A nanobody on the small subunit of molybdopterin converting factor: a study in side-chain recognition

The target was the small subunit of molybdopterin converting factor from Peptococcaceae, a small ubiquitin-like protein that carries sulfur for molybdopterin synthesis.

Target sequence: MTVKIQVKFFAQLAIQTGCRSCTLEVPNNFYQAIEVIGARFNLPAKEKLGTYYSILINGKGYSYGLADNYELKDEDTLAFVPILSGG

The starting binder was a nanobody, a single antibody domain that recognises its target largely through three loops, CDR1 to CDR3. Residues are numbered sequentially along each chain as shown.

Starting nanobody: QVQLQESGGGLVQAGGSLRLSCAVSGSSFRIDAVDWYRQAPGKQRELVASLILGSYELYADSVKGRFTITRDNAKNTVYLQMNSLKPEDTAVYYCHAYIVLASDPGNVYDYWGQGTQVTVSS

Co-folded model of the target and the binder:
């Protein structure tokens, strides 16, 4: 089952992907959606979630347990934010 | 059109504080995110802090615990409170915003301010 969502990229991710805001059809399963988005925009696969980037679902931070149970809905927003590493 | 104006920079002694402001002006827009970048002489511009989708805050490790980003929604102004300043914080600070225009709601545009100098003396 697919849903139509808004995908947003911030900071260097916006530059890397060329997408500040894009509408995309994805599976309603969160991790399958991440695989589709990663393939579409040449992002690291889901195993880089939490090390390279983090995700906000409708403005709320990603949580592994909650994300595992979350089913994406039409008009949801997934926002990709970089993980900021300090020196 | 949308314009960003930084203010609040200046000279301060180490251990001191400054509050930078980024006022976003224009007609019929929403702010998706505001970033603060800084650039020291001879260095690459680096991301310092971001306020994303109204409330999600990100900070570079070098400023965590010392800097706080906040927003006054009524004024469309984002602040960077900088405490416990160090000489290493000396840089030009730039605000950068992702903006959705009411006239073009399917797209996000980015805007830069002109920068404000922060100098921290030892």
């Amino acid at each position: 089952m697919t849903v139509k969502i808004q995908v947003k990229f911030f900071a260097q991710l916006a530059i890397q992907t060329g997408c500040r805001s894009c509408t995309l059809e994805v599976p309603n399963n969160f991790y399958q959606a991440i695989e589709v988005i990663g393939a579409r925009f040449n992002l690291p696969a889901k195993e880089k979630l939490g090390t390279y980037y983090s995700i906000l679902i409708n403005g709320k931070g990603y949580s592994y347990g909650l994300a595992d149970n979350y089913e994406l809905k039409d008009e949801d927003t997934l926002a990709f934010v970089p993980i900021l590493s300090g020196g | 059109q949308v314009q960003l104006q930084e203010s609040g920079g200046g000279l301060v002694q180490a251990g001191g504080s400054l509050r930078l402001s980024c006022a976003v002006s224009g007609s019929s827009f929403r702010i998706d995110a505001v970033d603060w970048y800084r650039q020291a002489p001879g260095k690459q511009r680096e991301l310092v802090a971001s306020l994303i989708l109204g409330s999600y805050e990100l900070y570079a490790d070098s400023v965590k615990g010392r800097f706080t980003i906040t927003r006054d929604n009524a004024k469309n102004t984002v602040y960077l409170q900088m405490n416990s300043l160090k000489p290493e914080d000396t840089a030009v600070y730039y605000c950068h915003a992702y903006i959705v225009l009411a006239s073009d709601p399917g797209n996000v545009y980015d805007y830069w301010g002109q920068g404000t100098q922060v100098t921290v003396s030892s």

Every structure and outcome described here was computed by a model; none was measured in a laboratory.

In the modelled complex, the nanobody sat over a greasy patch on the target, formed by Phe10, Leu56 and Val81 and flanked by two positive residues, Lys8 and Arg20. From CDR2, Ile52 and Leu53 lay on Phe10, Tyr56 covered Leu56, and Leu58 reached Val81. Asp32 in CDR1 formed a salt bridge with Lys8, while Asp110 in CDR3 formed one with Arg20. Tyr98, also in CDR3, touched Phe10, Ala14 and Arg20, and its side chain hydrogen-bonded to the backbone of Ala11. At the edge, the framework residues Leu47 and Asp61 met the target's tail, Leu84 to Gly86. This design was the first reference.

The first mutant was D32N/Y98H. It changed the CDR1 aspartate that paired with Lys8 and the CDR3 tyrosine that lay against Phe10 and Arg20. The pair was predicted to weaken binding, and the reference stayed. Neither new side chain was placed with confidence. Asparagine is similar in size to aspartate but has no charge, so a lost attraction to Lys8 probably contributed.

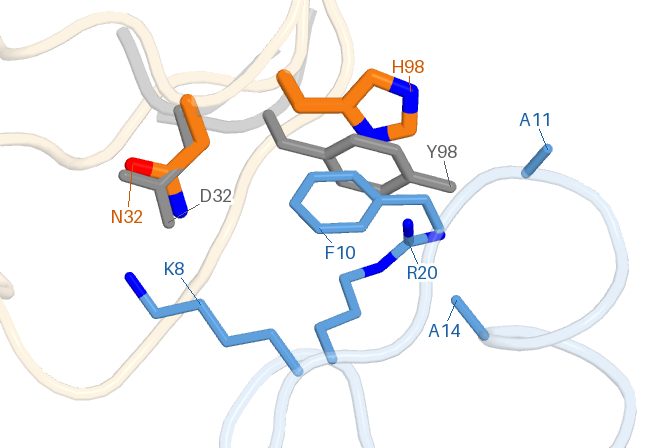
Close-up of D32N/Y98H, with the old side chains gray, the new ones orange and the target's residues, including Lys8, Phe10 and Arg20, blue. Throughout, dashed lines are the polar contacts of just the one model drawn; the text follows the consensus of the predictions, so the two can differ.

The next mutant, N107H/D110H, stayed within CDR3. Asn107 had no steady contact with the target, whereas Asp110 held the salt bridge to Arg20. The mutant was a poorer predicted binder, so the reference was unchanged. The model gave no trustworthy position for either histidine. Histidine cannot supply aspartate's negative charge, which is a likely reason for the loss.

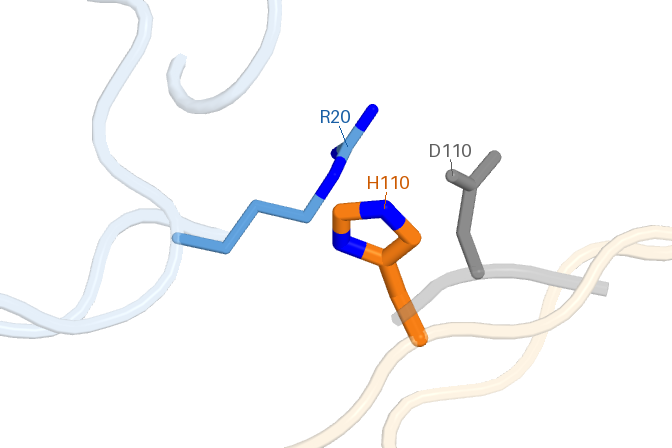
Close-up of D110H near the target's Arg20.

Y56N/G106Q then paired a CDR2 substitution with one in CDR3. Tyr56 lay on Leu56 and Gly61 of the target, and Gly106 only grazed Ser21. By the model, this mutant was less likely to bind, and the reference held. The new contacts could not be read reliably. Asparagine is smaller and more polar than tyrosine, and so probably covered Leu56 less well.

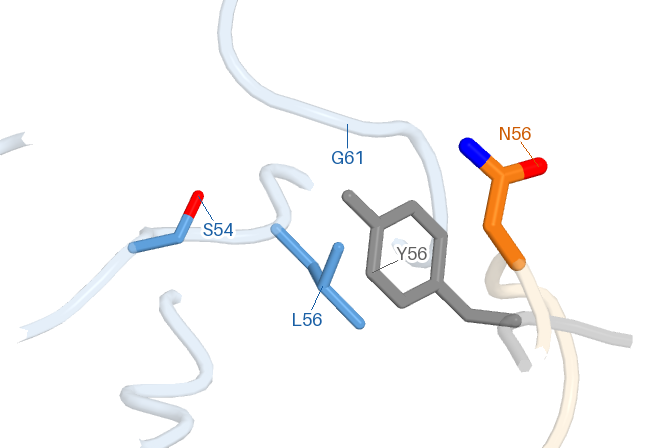
Close-up of Y56N, laid onto the earlier design's pose, with the target's Ser54, Leu56 and Gly61.

I52L/L58N altered two greasy CDR2 residues. Ile52 packed against Phe10, Leu56 and Val81, and Leu58 against Val81. The combination was predicted to be harmful and was not carried forward. Neither replacement settled into a confident position. A polar asparagine facing Val81 may have been part of the problem.

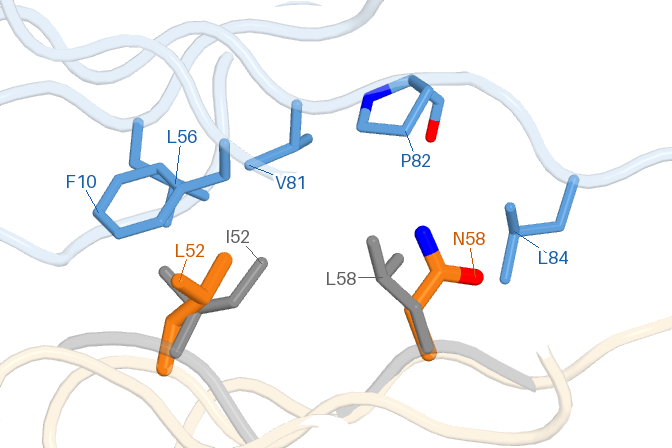
Close-up of I52L/L58N, laid onto the earlier design's pose, with target residues including Phe10, Leu56 and Val81.

L53F/V100I enlarged two hydrophobic side chains. Leu53 in CDR2 touched Phe10 and Gly59, while Val100 in CDR3 had no steady contact. This mutant was a better predicted binder and became the new reference. Phe53 kept both of leucine's contacts and added Leu56 and Ala79; Ile100 came only marginally near Lys8. Elsewhere, Leu58 gained Leu84 and Tyr56 let go of Gly61. The broader greasy surface of Phe53 is a plausible reason, although the two substitutions were not separated.

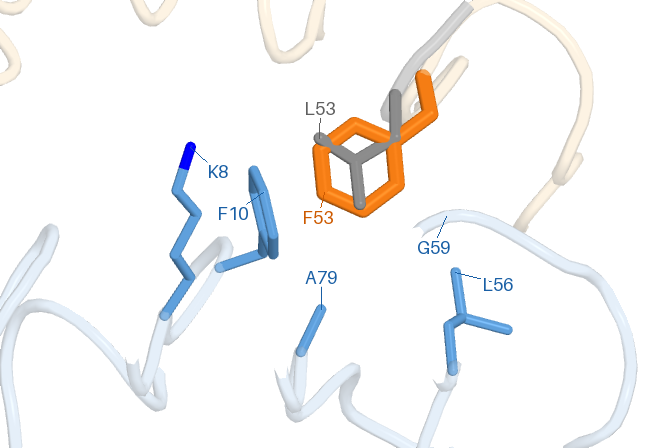
Close-up of L53F, with target residues including Phe10, Leu56, Gly59 and Ala79.

F53L/G106D returned position 53 to leucine, giving up a phenylalanine that touched Phe10, Leu56, Gly59 and Ala79, and put an acid at Gly106, which had no steady contact. The mutant was far less likely to bind, by the model, and the reference remained. Its contacts were not resolved with confidence. Leucine's smaller surface may have mattered, but the share due to G106D is unknown.

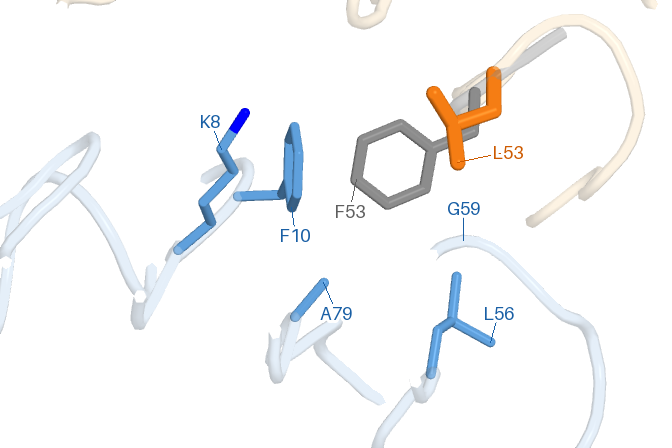
Close-up of F53L, laid onto the earlier design's pose, with target residues including Phe10, Leu56 and Ala79.

F53Y/Y98W exchanged one aromatic residue for another at both sites. Phe53 lay across the greasy patch, and Tyr98 touched Phe10 and Arg20. The prediction was a large loss of binding, leaving the reference in place. Neither aromatic ring was confidently located. Tyrosine's added hydroxyl may suit these mostly greasy surroundings less well than plain phenylalanine.

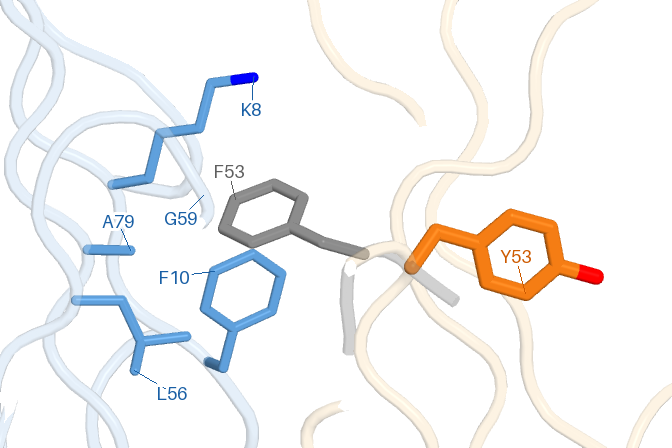
Close-up of F53Y, laid onto the earlier design's pose, with target residues including Lys8, Phe10 and Leu56.

Y56R/D110V replaced the tyrosine packed on Leu56 and Val81, and the aspartate bridged to Arg20. It was a much poorer predicted binder and was set aside. The model offered no dependable contacts for either new residue. Valine has no charge to offer Arg20, so the loss of that salt bridge is one likely cause.

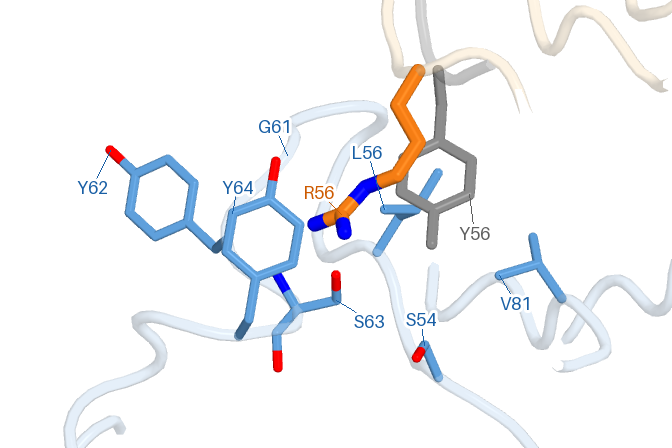
Close-up of Y56R, laid onto the earlier design's pose, with target residues including Leu56, Gly61 and Val81.

D32Y/Y56G removed the acid that met Lys8 and Phe10, and stripped the side chain from the tyrosine on Leu56 and Val81. The mutant was predicted to weaken binding greatly, and the reference stood. No new contact could be assigned with confidence. Glycine has no side chain with which to cover the greasy pair, and tyrosine at 32 lacks aspartate's charge; either could have contributed.

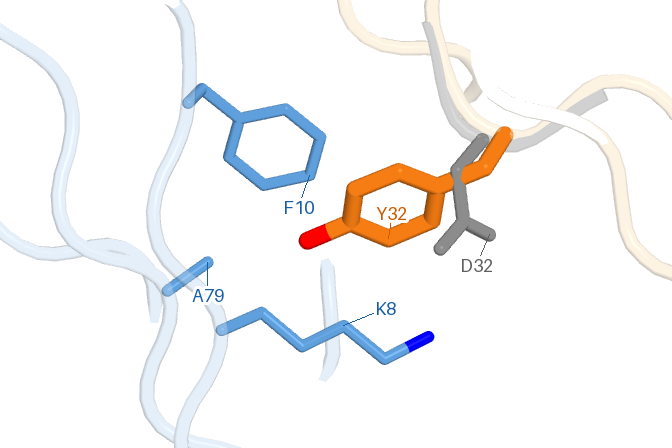
Close-up of D32Y, laid onto the earlier design's pose, with the target's Lys8, Phe10 and Ala79.

F53L/D110H again placed leucine at 53, this time with histidine in place of the aspartate bridged to Arg20. The pair was predicted to be harmful, and the reference did not change. Here the contacts were legible: Leu53 kept Phe10 and Gly59 but lost Leu56 and Ala79, while His110 touched Arg20 without a salt bridge. Asp32 also lost its packing on Phe10, and Tyr98 its contact with Arg20. Less greasy cover and a missing charge pair both fit the result.

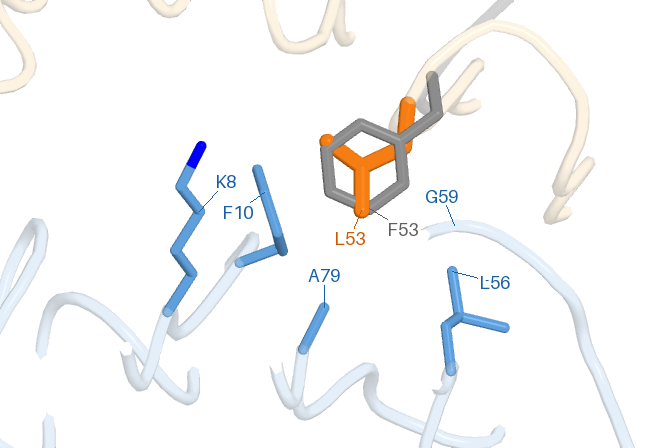
Close-up of F53L, with target residues including Phe10, Leu56, Gly59 and Ala79.

I52L/L58F kept both CDR2 positions hydrophobic. Ile52 touched Phe10 and Val81, and Leu58 touched Pro82 and Leu84. Even so, the mutant was far less likely to bind, by the model, and was not adopted. Its contacts remained uncertain. Since greasiness was retained, a poorer fit of shape or size is the likelier explanation.

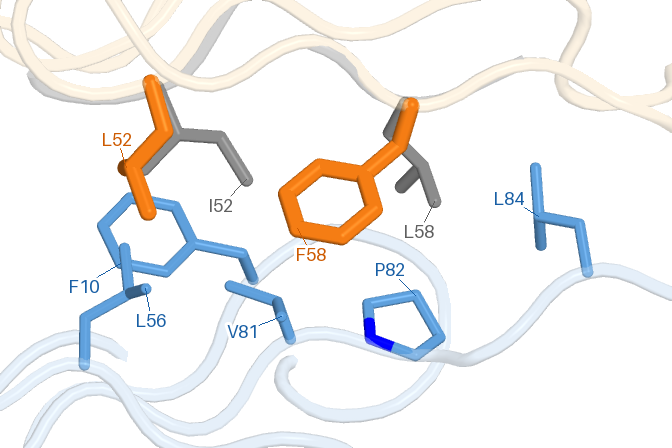
Close-up of I52L/L58F, laid onto the earlier design's pose, with target residues including Phe10, Val81 and Leu84.

L58F/D110N combined the same phenylalanine, replacing the leucine on Pro82 and Leu84, with an uncharged stand-in for the aspartate bridged to Arg20. Binding was predicted to be much weaker, and the reference was retained. The modelled placement was again unreliable. Asparagine's missing charge probably hurt, though L58F may also have played a part.

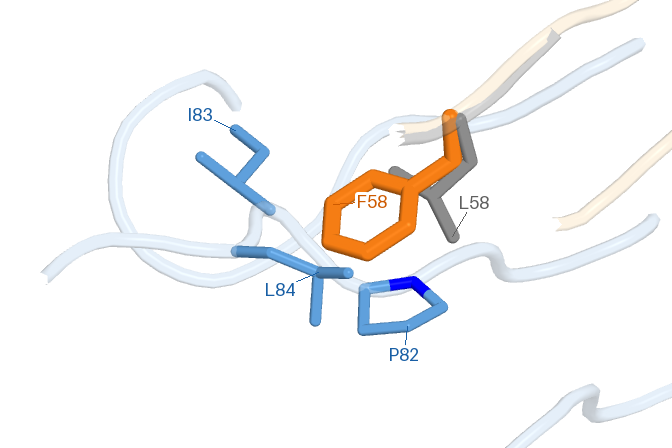
Close-up of L58F, laid onto the earlier design's pose, with the target's Pro82, Ile83 and Leu84.

I52T/Y56I affected the isoleucine on Phe10 and Val81 and the tyrosine on Leu56 and Val81. This was a far poorer predicted binder, and the reference was kept. Neither side chain had a confident pose to interpret. Threonine is more polar than isoleucine, which may have cost some greasy packing.

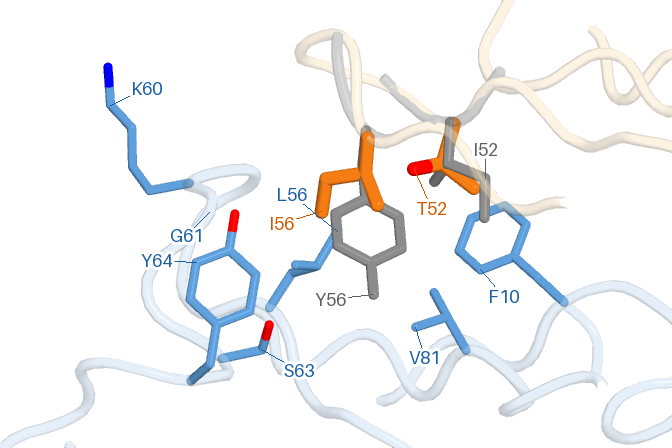
Close-up of Y56I/I52T, laid onto the earlier design's pose, with target residues including Phe10, Leu56 and Val81.

Y98D/V108T changed two CDR3 residues near Arg20. Tyr98 packed on Phe10 and Arg20; Val108 packed on Arg20 and Ser21, and its backbone hydrogen-bonded to Arg20. The mutant was predicted to strengthen binding greatly and became the new reference. Asp98 gave up Phe10 but formed a salt bridge with Arg20, which Asp110 also engaged. Thr108 kept only its packing on Arg20, while Phe53 gained Lys8. The added opposite charge is the likeliest reason, although V108T was not tested alone.

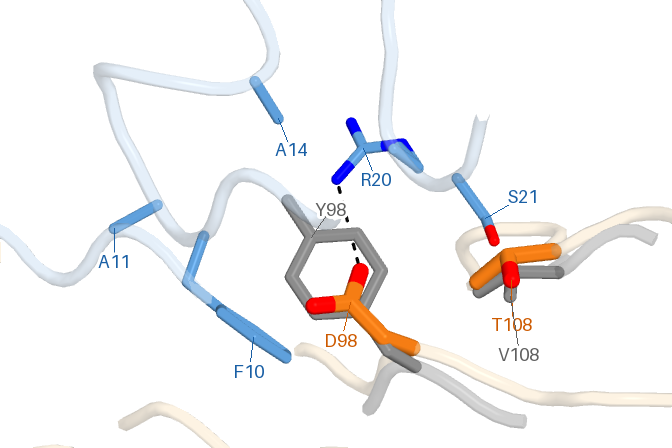
Close-up of Y98D/V108T, with target residues including Phe10, Arg20 and Ser21.

I52R/F53D brought charge into the centre of CDR2. Ile52 touched Phe10 and Val81; Phe53 covered Lys8, Phe10, Leu56, Gly59 and Ala79. The substitutions were predicted to be severely harmful, and the reference stayed. No confident arrangement emerged. Charged side chains are poorly suited to a largely greasy patch, which probably outweighed any attraction between Asp53 and Lys8.

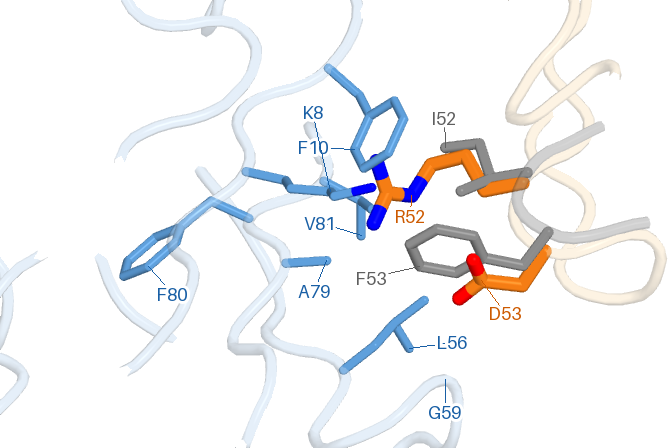
Close-up of I52R/F53D, laid onto the earlier design's pose, with target residues including Lys8, Phe10, Leu56 and Val81.

Y56W/L58F enlarged two neighbours in CDR2: the tyrosine on Leu56 and Val81, and the leucine on Pro82 and Leu84. The mutant was much less likely to bind, by the model, and did not replace the reference. Trp56 touched Leu56 and Gly61 but lost Val81; Phe58 kept Pro82 but lost Leu84; and Phe53 lost Lys8. The extra bulk apparently fitted less well.

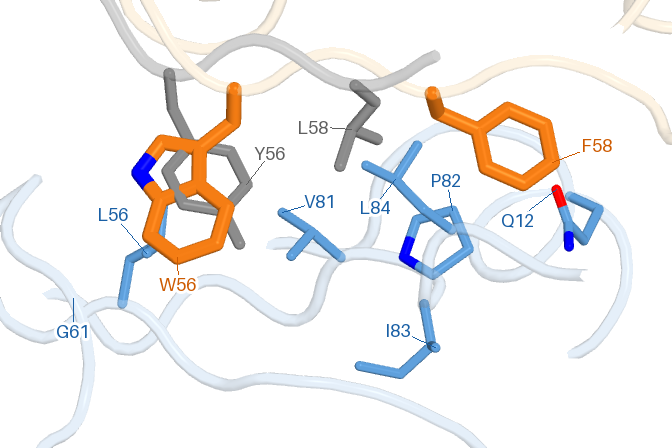
Close-up of Y56W/L58F, with target residues including Leu56, Val81, Pro82 and Leu84.

The best design overall was therefore the Y98D/V108T mutant, which also carried L53F and V100I. It was a far better predicted binder than the starting nanobody, with a modelled interface of moderate confidence.

Final nanobody: QVQLQESGGGLVQAGGSLRLSCAVSGSSFRIDAVDWYRQAPGKQRELVASLIFGSYELYADSVKGRFTITRDNAKNTVYLQMNSLKPEDTAVYYCHADIILASDPGNTYDYWGQGTQVTVSS

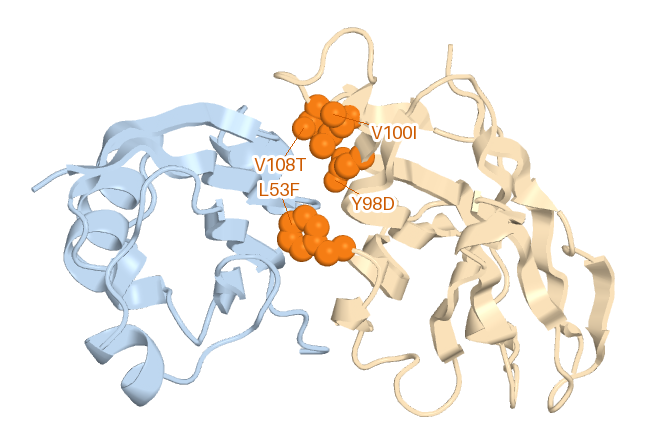
The whole final complex, with the target pale blue, the binder pale orange and the side chains that differ from the start shown as orange spheres.

The predictions favor a binder that covers this target's greasy patch and answers the positive charges beside it. At position 53, they favor phenylalanine, over Phe10, Leu56, Gly59 and Ala79; mutants with leucine, tyrosine or aspartate there all fared worse. Ile52, Tyr56 and Leu58 are best left alone: every mutant changing them lost ground, including those with other hydrophobic residues. Because these changes always came in pairs, the cost of each one is uncertain.

Around the patch, the predictions favor acids: Asp32 facing Lys8, and Asp98 and Asp110 facing Arg20. Mutants with uncharged asparagine or tyrosine at 32, or with histidine, asparagine or valine at 110, did worse. At 98, aspartate came with the largest gain, while histidine and tryptophan appeared in losing pairs. Ile100 and Thr108 accompanied gains, but their own value is unproven. Gly106 is safest unchanged, since glutamine and aspartate there appeared only in poorer mutants. Asp61, which meets the target's tail at Ser85 and Gly86, was never varied, so its importance remains untested. Above all, the predictions advise against putting charge into the greasy centre, removing acids from its rim, or assuming that a larger side chain will fit better.